Student: The target is a STAS/SEC14 domain-containing protein from Alphaproteobacteria.

Target sequence: MISVETTSNNSILIITPQGPLERQDFETIGKEFDQAIVSSGKVTGLMIKMKSFPGWENFEAIATHLSFVAGHHRLIERIAVATDNSFLKLVPGLASYFVHPKIQVFDLSETEQAISWLETGVR

Starting minibinder: SESEEEEEEERRERILMAFYAFLFMLAMLIAQLRRQNAGASEEERRRNRREAIEVLEQMIDMLNEHLN

Predicted structure:
């Protein structure tokens, strides 16, 4: 289960996981992502805000997550991971070896700084 | 040359980090399998193993794409 928001100009998606991830969550993100592509030609930034990674409901959710990443990652310029969790702060560095977006970590209190970086690439 | 050494070191680091990321993802997949198998029937465990293998194959495909 997730919530998805967009910011000004519809080029930044903000994703907040709220429970174990399901296939439907990626359908929801995909619709918002596709709408952003139609509107502006790209997704400038993606923010993932989470205290902890909630896991997946089942293997279908994992497979869907992997397929979503494979199909969309080249269309994203920057990803901000907003978390205070020490283990989650390490994940972006590892993930960057599988995907094209630039990935940076921000504290949960740094949401405005994260949005600014997603928009400009300057931290 | 110094530029060639820097490129080779960067490539080695990318390969090493990709390998660690794969191991991390594998550990998460194993944890998911254990969670779903807890209290599961033998039929459910067989299904869970098949599904986990399919996810693992997907992970291997992703690794190959980024190493090539």
């Amino acid at each position: 289960m997730i919530s998805v928001e967009t910011t000004s100009n519809n080029s930044i998606l903000i994703i907040t996981p709220q429970g174990p991830l399901e296939r439907q969550d990626f359908e929801t993100i995909g619709k918002e992502f596709d709408q952003a592509i139609v509107s502006s030609g790209k997704v400038t930034g993606l923010m993932i805000k989470m205290k902890s990674f909630p896991g997946w409901e089942n293997f279908e959710a994992i497979a869907t997550h992997l397929s979503f990443v494979a199909g969309h990652h080249r269309l994203i310029e920057r990803i901000a991971v907003a978390t205070d969790n020490s283990f989650l702060k390490l994940v972006p560095g590892l993930a960057s070896y599988f995907v094209h977006p630039k990935i940076q970590v921000f504290d949960l209190s740094e949401t405005e700084q994260a949005i600014s970086w997603l928009e400009t690439g300057v931290r | 040359s110094e530029s060639e050494e820097e490129e080779e070191e960067e490539r080695r680091e990318r390969i090493l980090m990709a390998f660690y990321a794969f191991l991390f993802m594998l550990a998460m997949l194993i944890a998911q399998l254990r969670r779903q198998n807890a209290g599961a029937s033998e039929e459910e465990r067989r299904r869970n193993r098949r599904e986990a293998i399919e996810v693992l194959e997907q992970m291997i495909d992703m690794l190959n794409e980024h190493l090539n």

All structures and binding effects here are computed predictions, not measurements.

With the starting design as the template, what does p.Glu13Leu/p.Val55Phe do?

Tutor: It gives a poorer predicted binder. Binder Glu13 only grazes target Tyr97, while Val55 rests against target Phe59 and Ile62. A phenyl ring may crowd that spot, but this design cannot be placed reliably, so its contacts are unknown.

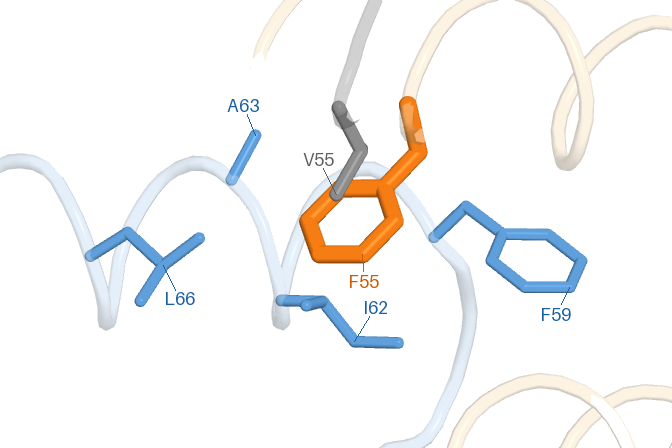
The p.Val55Phe swap, old side chain gray and new orange, with target Phe59, Ile62, Ala63 and Leu66 in blue. Only one of the repeated predictions is pictured each time, with dashes for its possible hydrogen bonds; some don't hold up in repeat predictions, and the text doesn't count them.

Student: What about p.Gln32Lys/p.Val55Phe/p.Gln58Tyr?

Tutor: The calculation disfavors it and finds no dependable pose. In the template, Gln32 hydrogen-bonds to the target's Trp56 backbone, and Gln58 to target Ser67 and the Ala63 backbone. Replacing those amides could hurt, as could the bulk at 55.

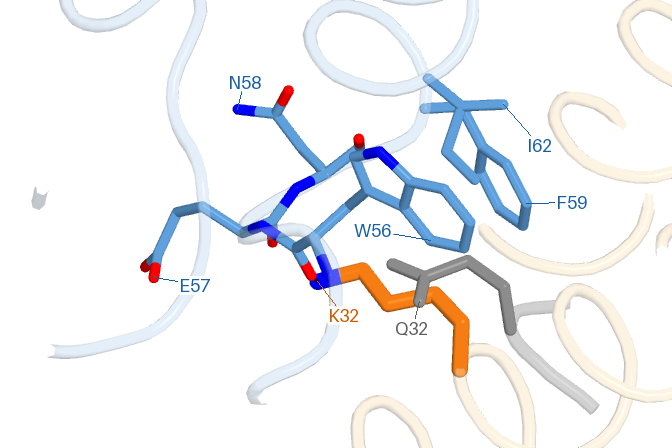
The p.Gln32Lys swap beside target Trp56, Phe59 and Ile62.

Student: And p.Phe22Asp/p.Leu63Phe?

Tutor: Predicted affinity is about the same, so the template stays. Either hydrophobic side chain at binder position 63 meets target Phe98. Position 22 loses its faint touch on that ring, while binder Ala18 gains contact with it and Asn48 leaves target Phe59.

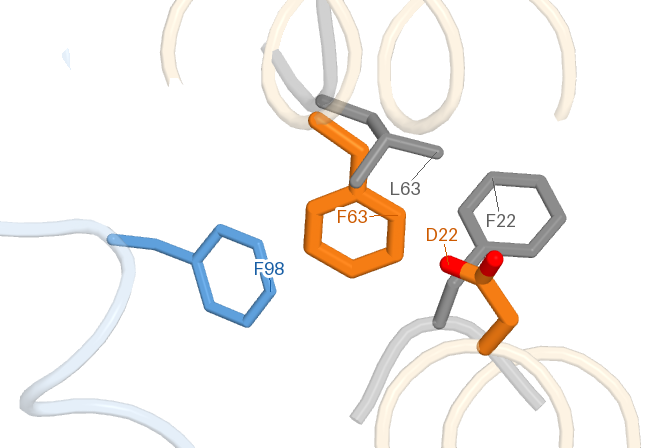
The p.Phe22Asp/p.Leu63Phe swaps around target Phe98.

Student: How does p.Leu29Trp/p.Asn48Val fare?

Tutor: It is less likely to bind, by the model. Binder Leu29 and Asn48 both lie against target Phe59, one from each helix. Tryptophan may leave that ring too little room, though the new arrangement is uncertain.

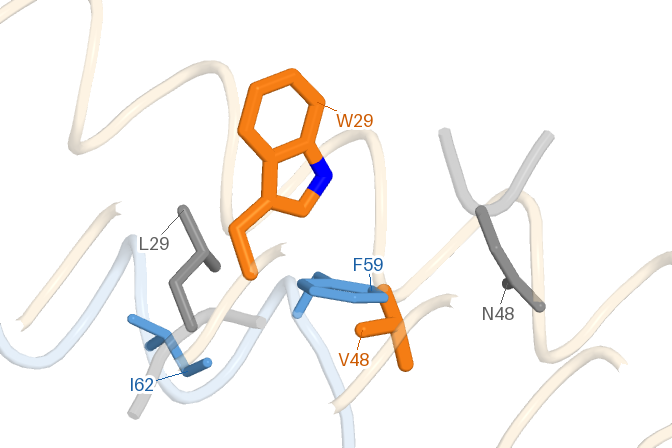
The p.Leu29Trp/p.Asn48Val swaps laid onto the template's pose, with target Phe59 and Ile62.

Student: What comes of p.Glu13Gln/p.Glu51Asp?

Tutor: The calculation has no real preference, and neither swap is kept. Binder Gln13 still just brushes target Tyr97, and the shorter Asp51 still reaches target Phe59. At target Phe98, binder Ala18 gains contact as Leu63 loses it.

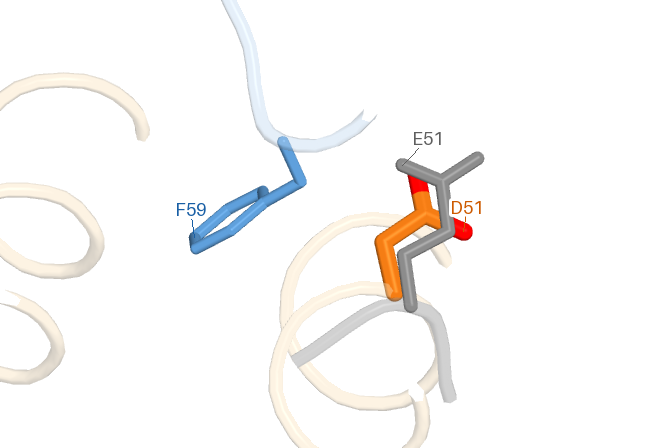
The p.Glu51Asp swap next to target Phe59.

Student: And p.Glu13Gln/p.Gln36Lys?

Tutor: Predicted affinity decreases, with no trustworthy placement. Binder Gln36 normally leans on target Phe59 and hydrogen-bonds to its backbone. Since Gln13 is tolerated in the previous design, the likelier cause is a charged lysine beside that ring.

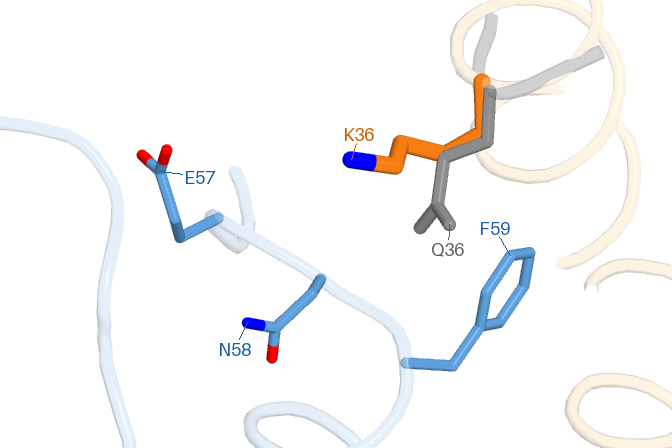
The p.Gln36Lys swap near target Glu57, Asn58 and Phe59.

Student: What does p.Gln36Asp/p.Val55Met do?

Tutor: It is a poorer predicted binder, leaving the starting design as template. Both original residues touch target Phe59. Aspartate is short and costly to shield from water, and methionine may fit less neatly than valine, but no reliable pose is available to check either idea.

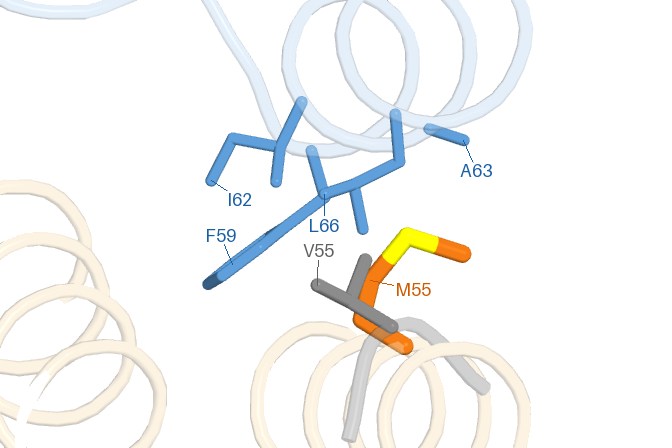
The p.Val55Met swap among target Phe59, Ile62, Ala63 and Leu66.

Student: How about p.Gln36Phe/p.His66Ala?

Tutor: This design is favored by the calculation and becomes the template. Binder Phe36 gives up glutamine's hydrogen bond but spreads across the target's loop residues Glu57, Asn58 and Phe59. Binder Ala66 touches target Phe98, as histidine does. Elsewhere, binder Gln32 loses its bond to target Trp56, and Val55 its contact with target Phe59. Broader loop coverage plausibly outweighs these losses, though either swap could contribute.

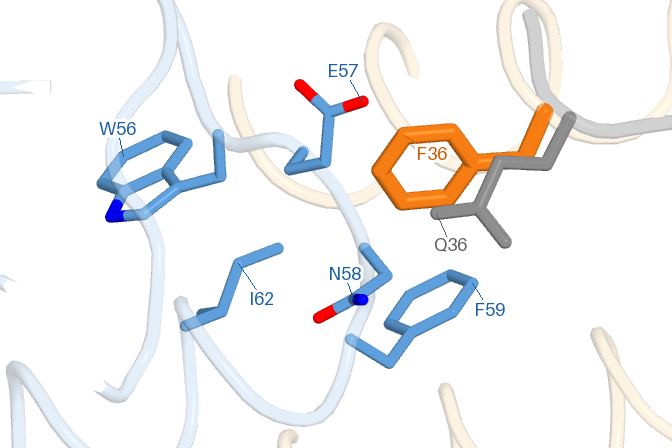
The p.Gln36Phe swap with target Trp56, Glu57, Asn58 and Phe59.

Student: What happens with p.Leu29Tyr/p.Ala52Asp?

Tutor: Predicted affinity decreases sharply, and the binder has no convincing position. Its Leu29 and Ala52 give target Phe59 nonpolar neighbors. A bulky phenol and a carboxylate probably disturb that shelter.

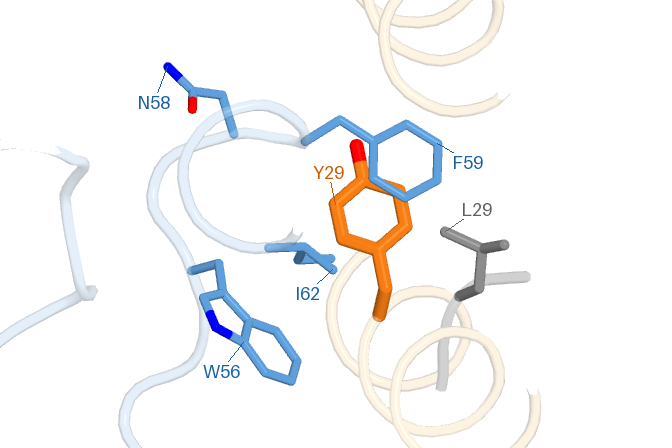
The p.Leu29Tyr swap near target Trp56, Asn58, Phe59 and Ile62.

Student: And p.Arg35Val/p.Phe36Val?

Tutor: By the model, it is far less likely to bind. The template's Arg35 hydrogen-bonds to the target's Trp56 backbone, and Phe36 covers the adjoining loop. The new pose is unresolved, but a valine side chain can neither donate that bond nor match a ring's reach.

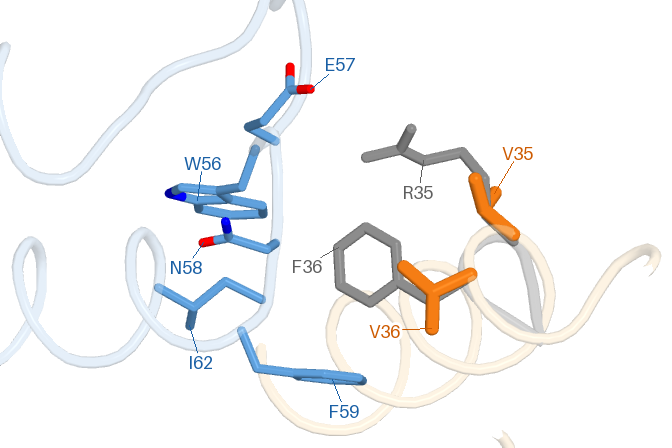
The p.Arg35Val/p.Phe36Val swaps beside target Trp56, Glu57, Asn58 and Phe59.

Student: What about p.Tyr20Lys/p.Leu23Asp?

Tutor: It is a far better predicted binder and the new template. Neither position holds a consistent target contact before or after, although binder Phe22 now settles against target Phe98. The contacts don't explain so large a gain. Perhaps charges on exposed positions help define which face of the helix turns toward the target.

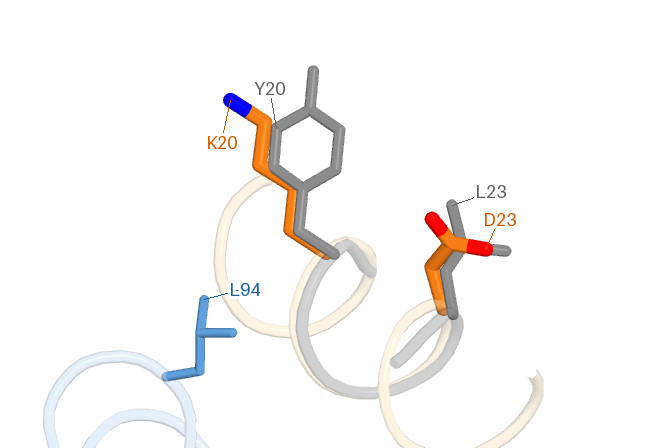
The p.Tyr20Lys/p.Leu23Asp swaps, with target Leu94.

Student: How does p.Gln58Ile/p.Glu65Asp compare?

Tutor: It is about as likely to bind, by the model, so the template stands. Binder Ile58 trades glutamine's hydrogen bonds for packing against target Leu66 and Ser67, and Asp65 comes just within reach of target Arg74. Binder Glu51 gains a hydrogen bond to the target's Glu60 backbone, while Arg35 loses its bond to target Trp56. These changes seem to cancel.

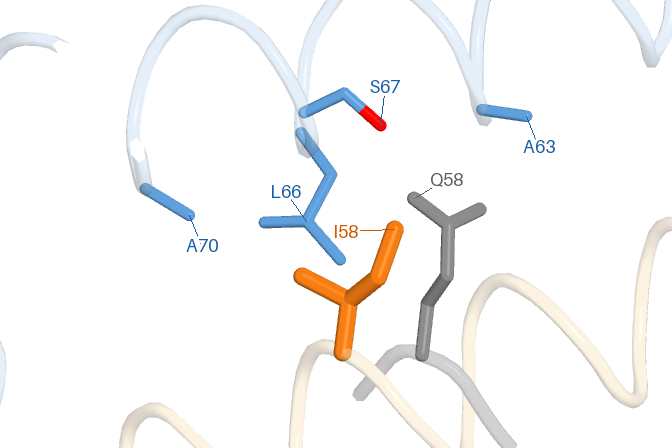
The p.Gln58Ile swap among target Ala63, Leu66, Ser67 and Ala70.

Student: And p.Glu13Phe/p.Gln58Ile/p.Glu65Asp?

Tutor: Predicted affinity increases, and all three swaps enter the template. Binder Ile58 and Asp65 behave as just described, but Phe13 now lies against target Tyr97, where glutamate has no lasting contact. Only that swap separates this design from the previous one, so it earns the credit in this background, probably through aromatic packing.

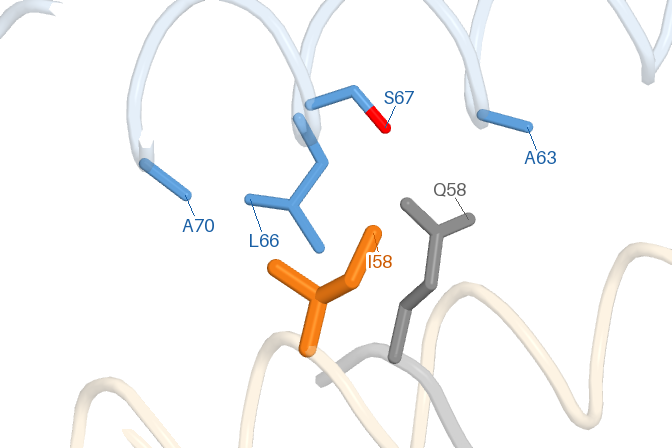
The p.Gln58Ile swap in this design, facing target Ala63, Leu66, Ser67 and Ala70.

Student: What does p.Ala52Tyr/p.Asn64Glu do?

Tutor: Predicted affinity hardly moves, and neither swap is carried forward. Binder Tyr52 keeps alanine's contact with target Phe59, suggesting that bulk is acceptable there, and position 64 stays off the target. Binder Ala21 loses target Phe98, and Phe24 loses target Phe87 and Val91, with no evident net cost.

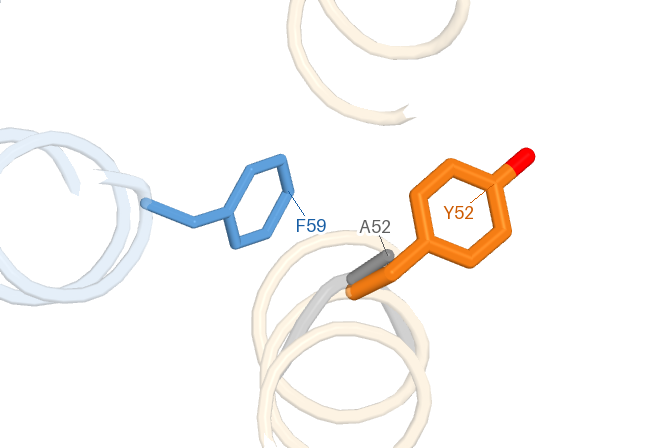
The p.Ala52Tyr swap beside target Phe59.

Student: How about p.Phe13Tyr/p.Ala18Val?

Tutor: The calculation disfavors it. Binder Tyr13 only skims target Tyr97, whereas Val18 presses on target Tyr97 and Phe98, which alanine scarcely reaches. Among other shifts, binder Glu51 loses its hydrogen bond and Arg35 regains its own. The added hydroxyl or the branched valine may reseat the binder less favorably.

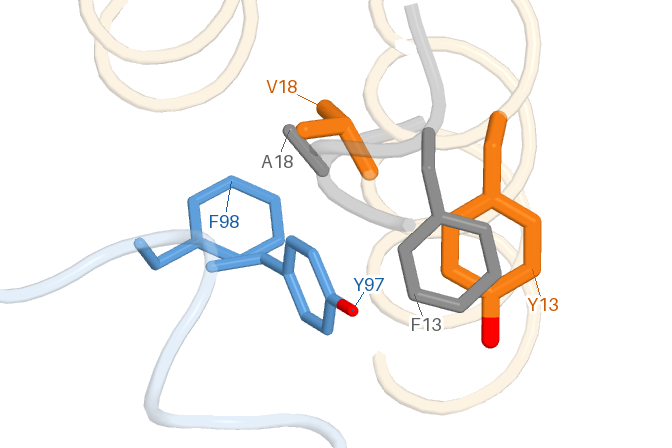
The p.Phe13Tyr/p.Ala18Val swaps with target Tyr97 and Phe98.

Student: And p.Glu7Thr/p.Phe36Gln/p.Asp65Glu?

Tutor: That is a far poorer predicted binder. Binder position 7 stays clear of the target. Gln36 recovers its bond to the target's Phe59 backbone but loses the ring's contacts with target Trp56, Glu57 and Asn58. Binder Glu65 forms a salt bridge with target Arg74, while Glu51 lets go of target Glu60. Lost loop coverage is the likeliest cause, consistent with the other swaps at 36, although none is made alone.

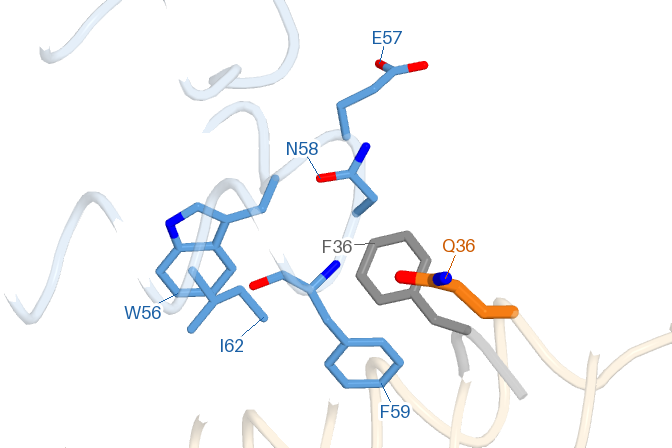
The p.Phe36Gln swap near target Trp56, Glu57, Asn58 and Phe59.

Student: Which design is best overall?

Tutor: The template carrying p.Glu13Phe/p.Tyr20Lys/p.Leu23Asp/p.Gln36Phe/p.Gln58Ile/p.Glu65Asp/p.His66Ala. It is a far better predicted binder than the start, with a confidently modelled interface.

Its sequence: SESEEEEEEERRFRILMAFKAFDFMLAMLIAQLRRFNAGASEEERRRNRREAIEVLEIMIDMLNDALN

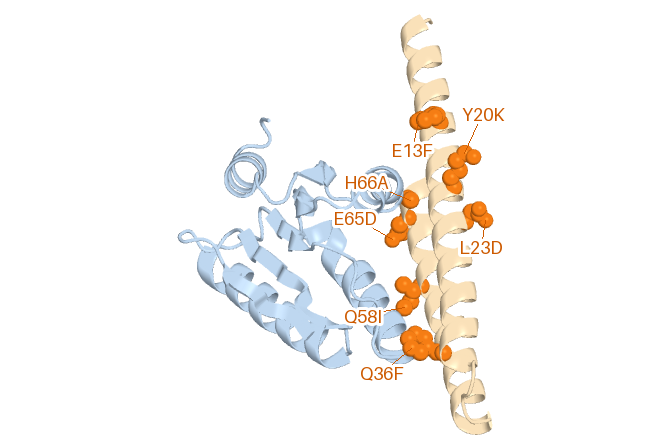
The whole final complex, target pale blue and binder pale orange, with side chains that differ from the start as orange spheres.

Student: So what does this target want from a binder?

Tutor: The predictions favor largely nonpolar cover for two aromatic patches. Target Phe59 and its loop take phenylalanine at binder position 36, supported by Leu29, Leu33 and Ala52. Target Tyr97 and Phe98 take phenylalanine at 13, alongside binder Met17, Ala21, Phe22, Met25 and Leu63. Between the patches, binder Val55, Ile58 and Met59 meet target Leu66, though glutamine seems to serve equally at 58. Off the interface, the charged pair Lys20 and Asp23 is strongly favored on the binder.

The calculation disfavors designs with large rings at binder position 29, bulkier residues at 55, aspartate at 52, or small or polar residues at 36, though each warning comes from combined swaps. In these predictions, an added hydrogen bond or salt bridge appears to be no substitute for broad packing over the target's Phe59 loop.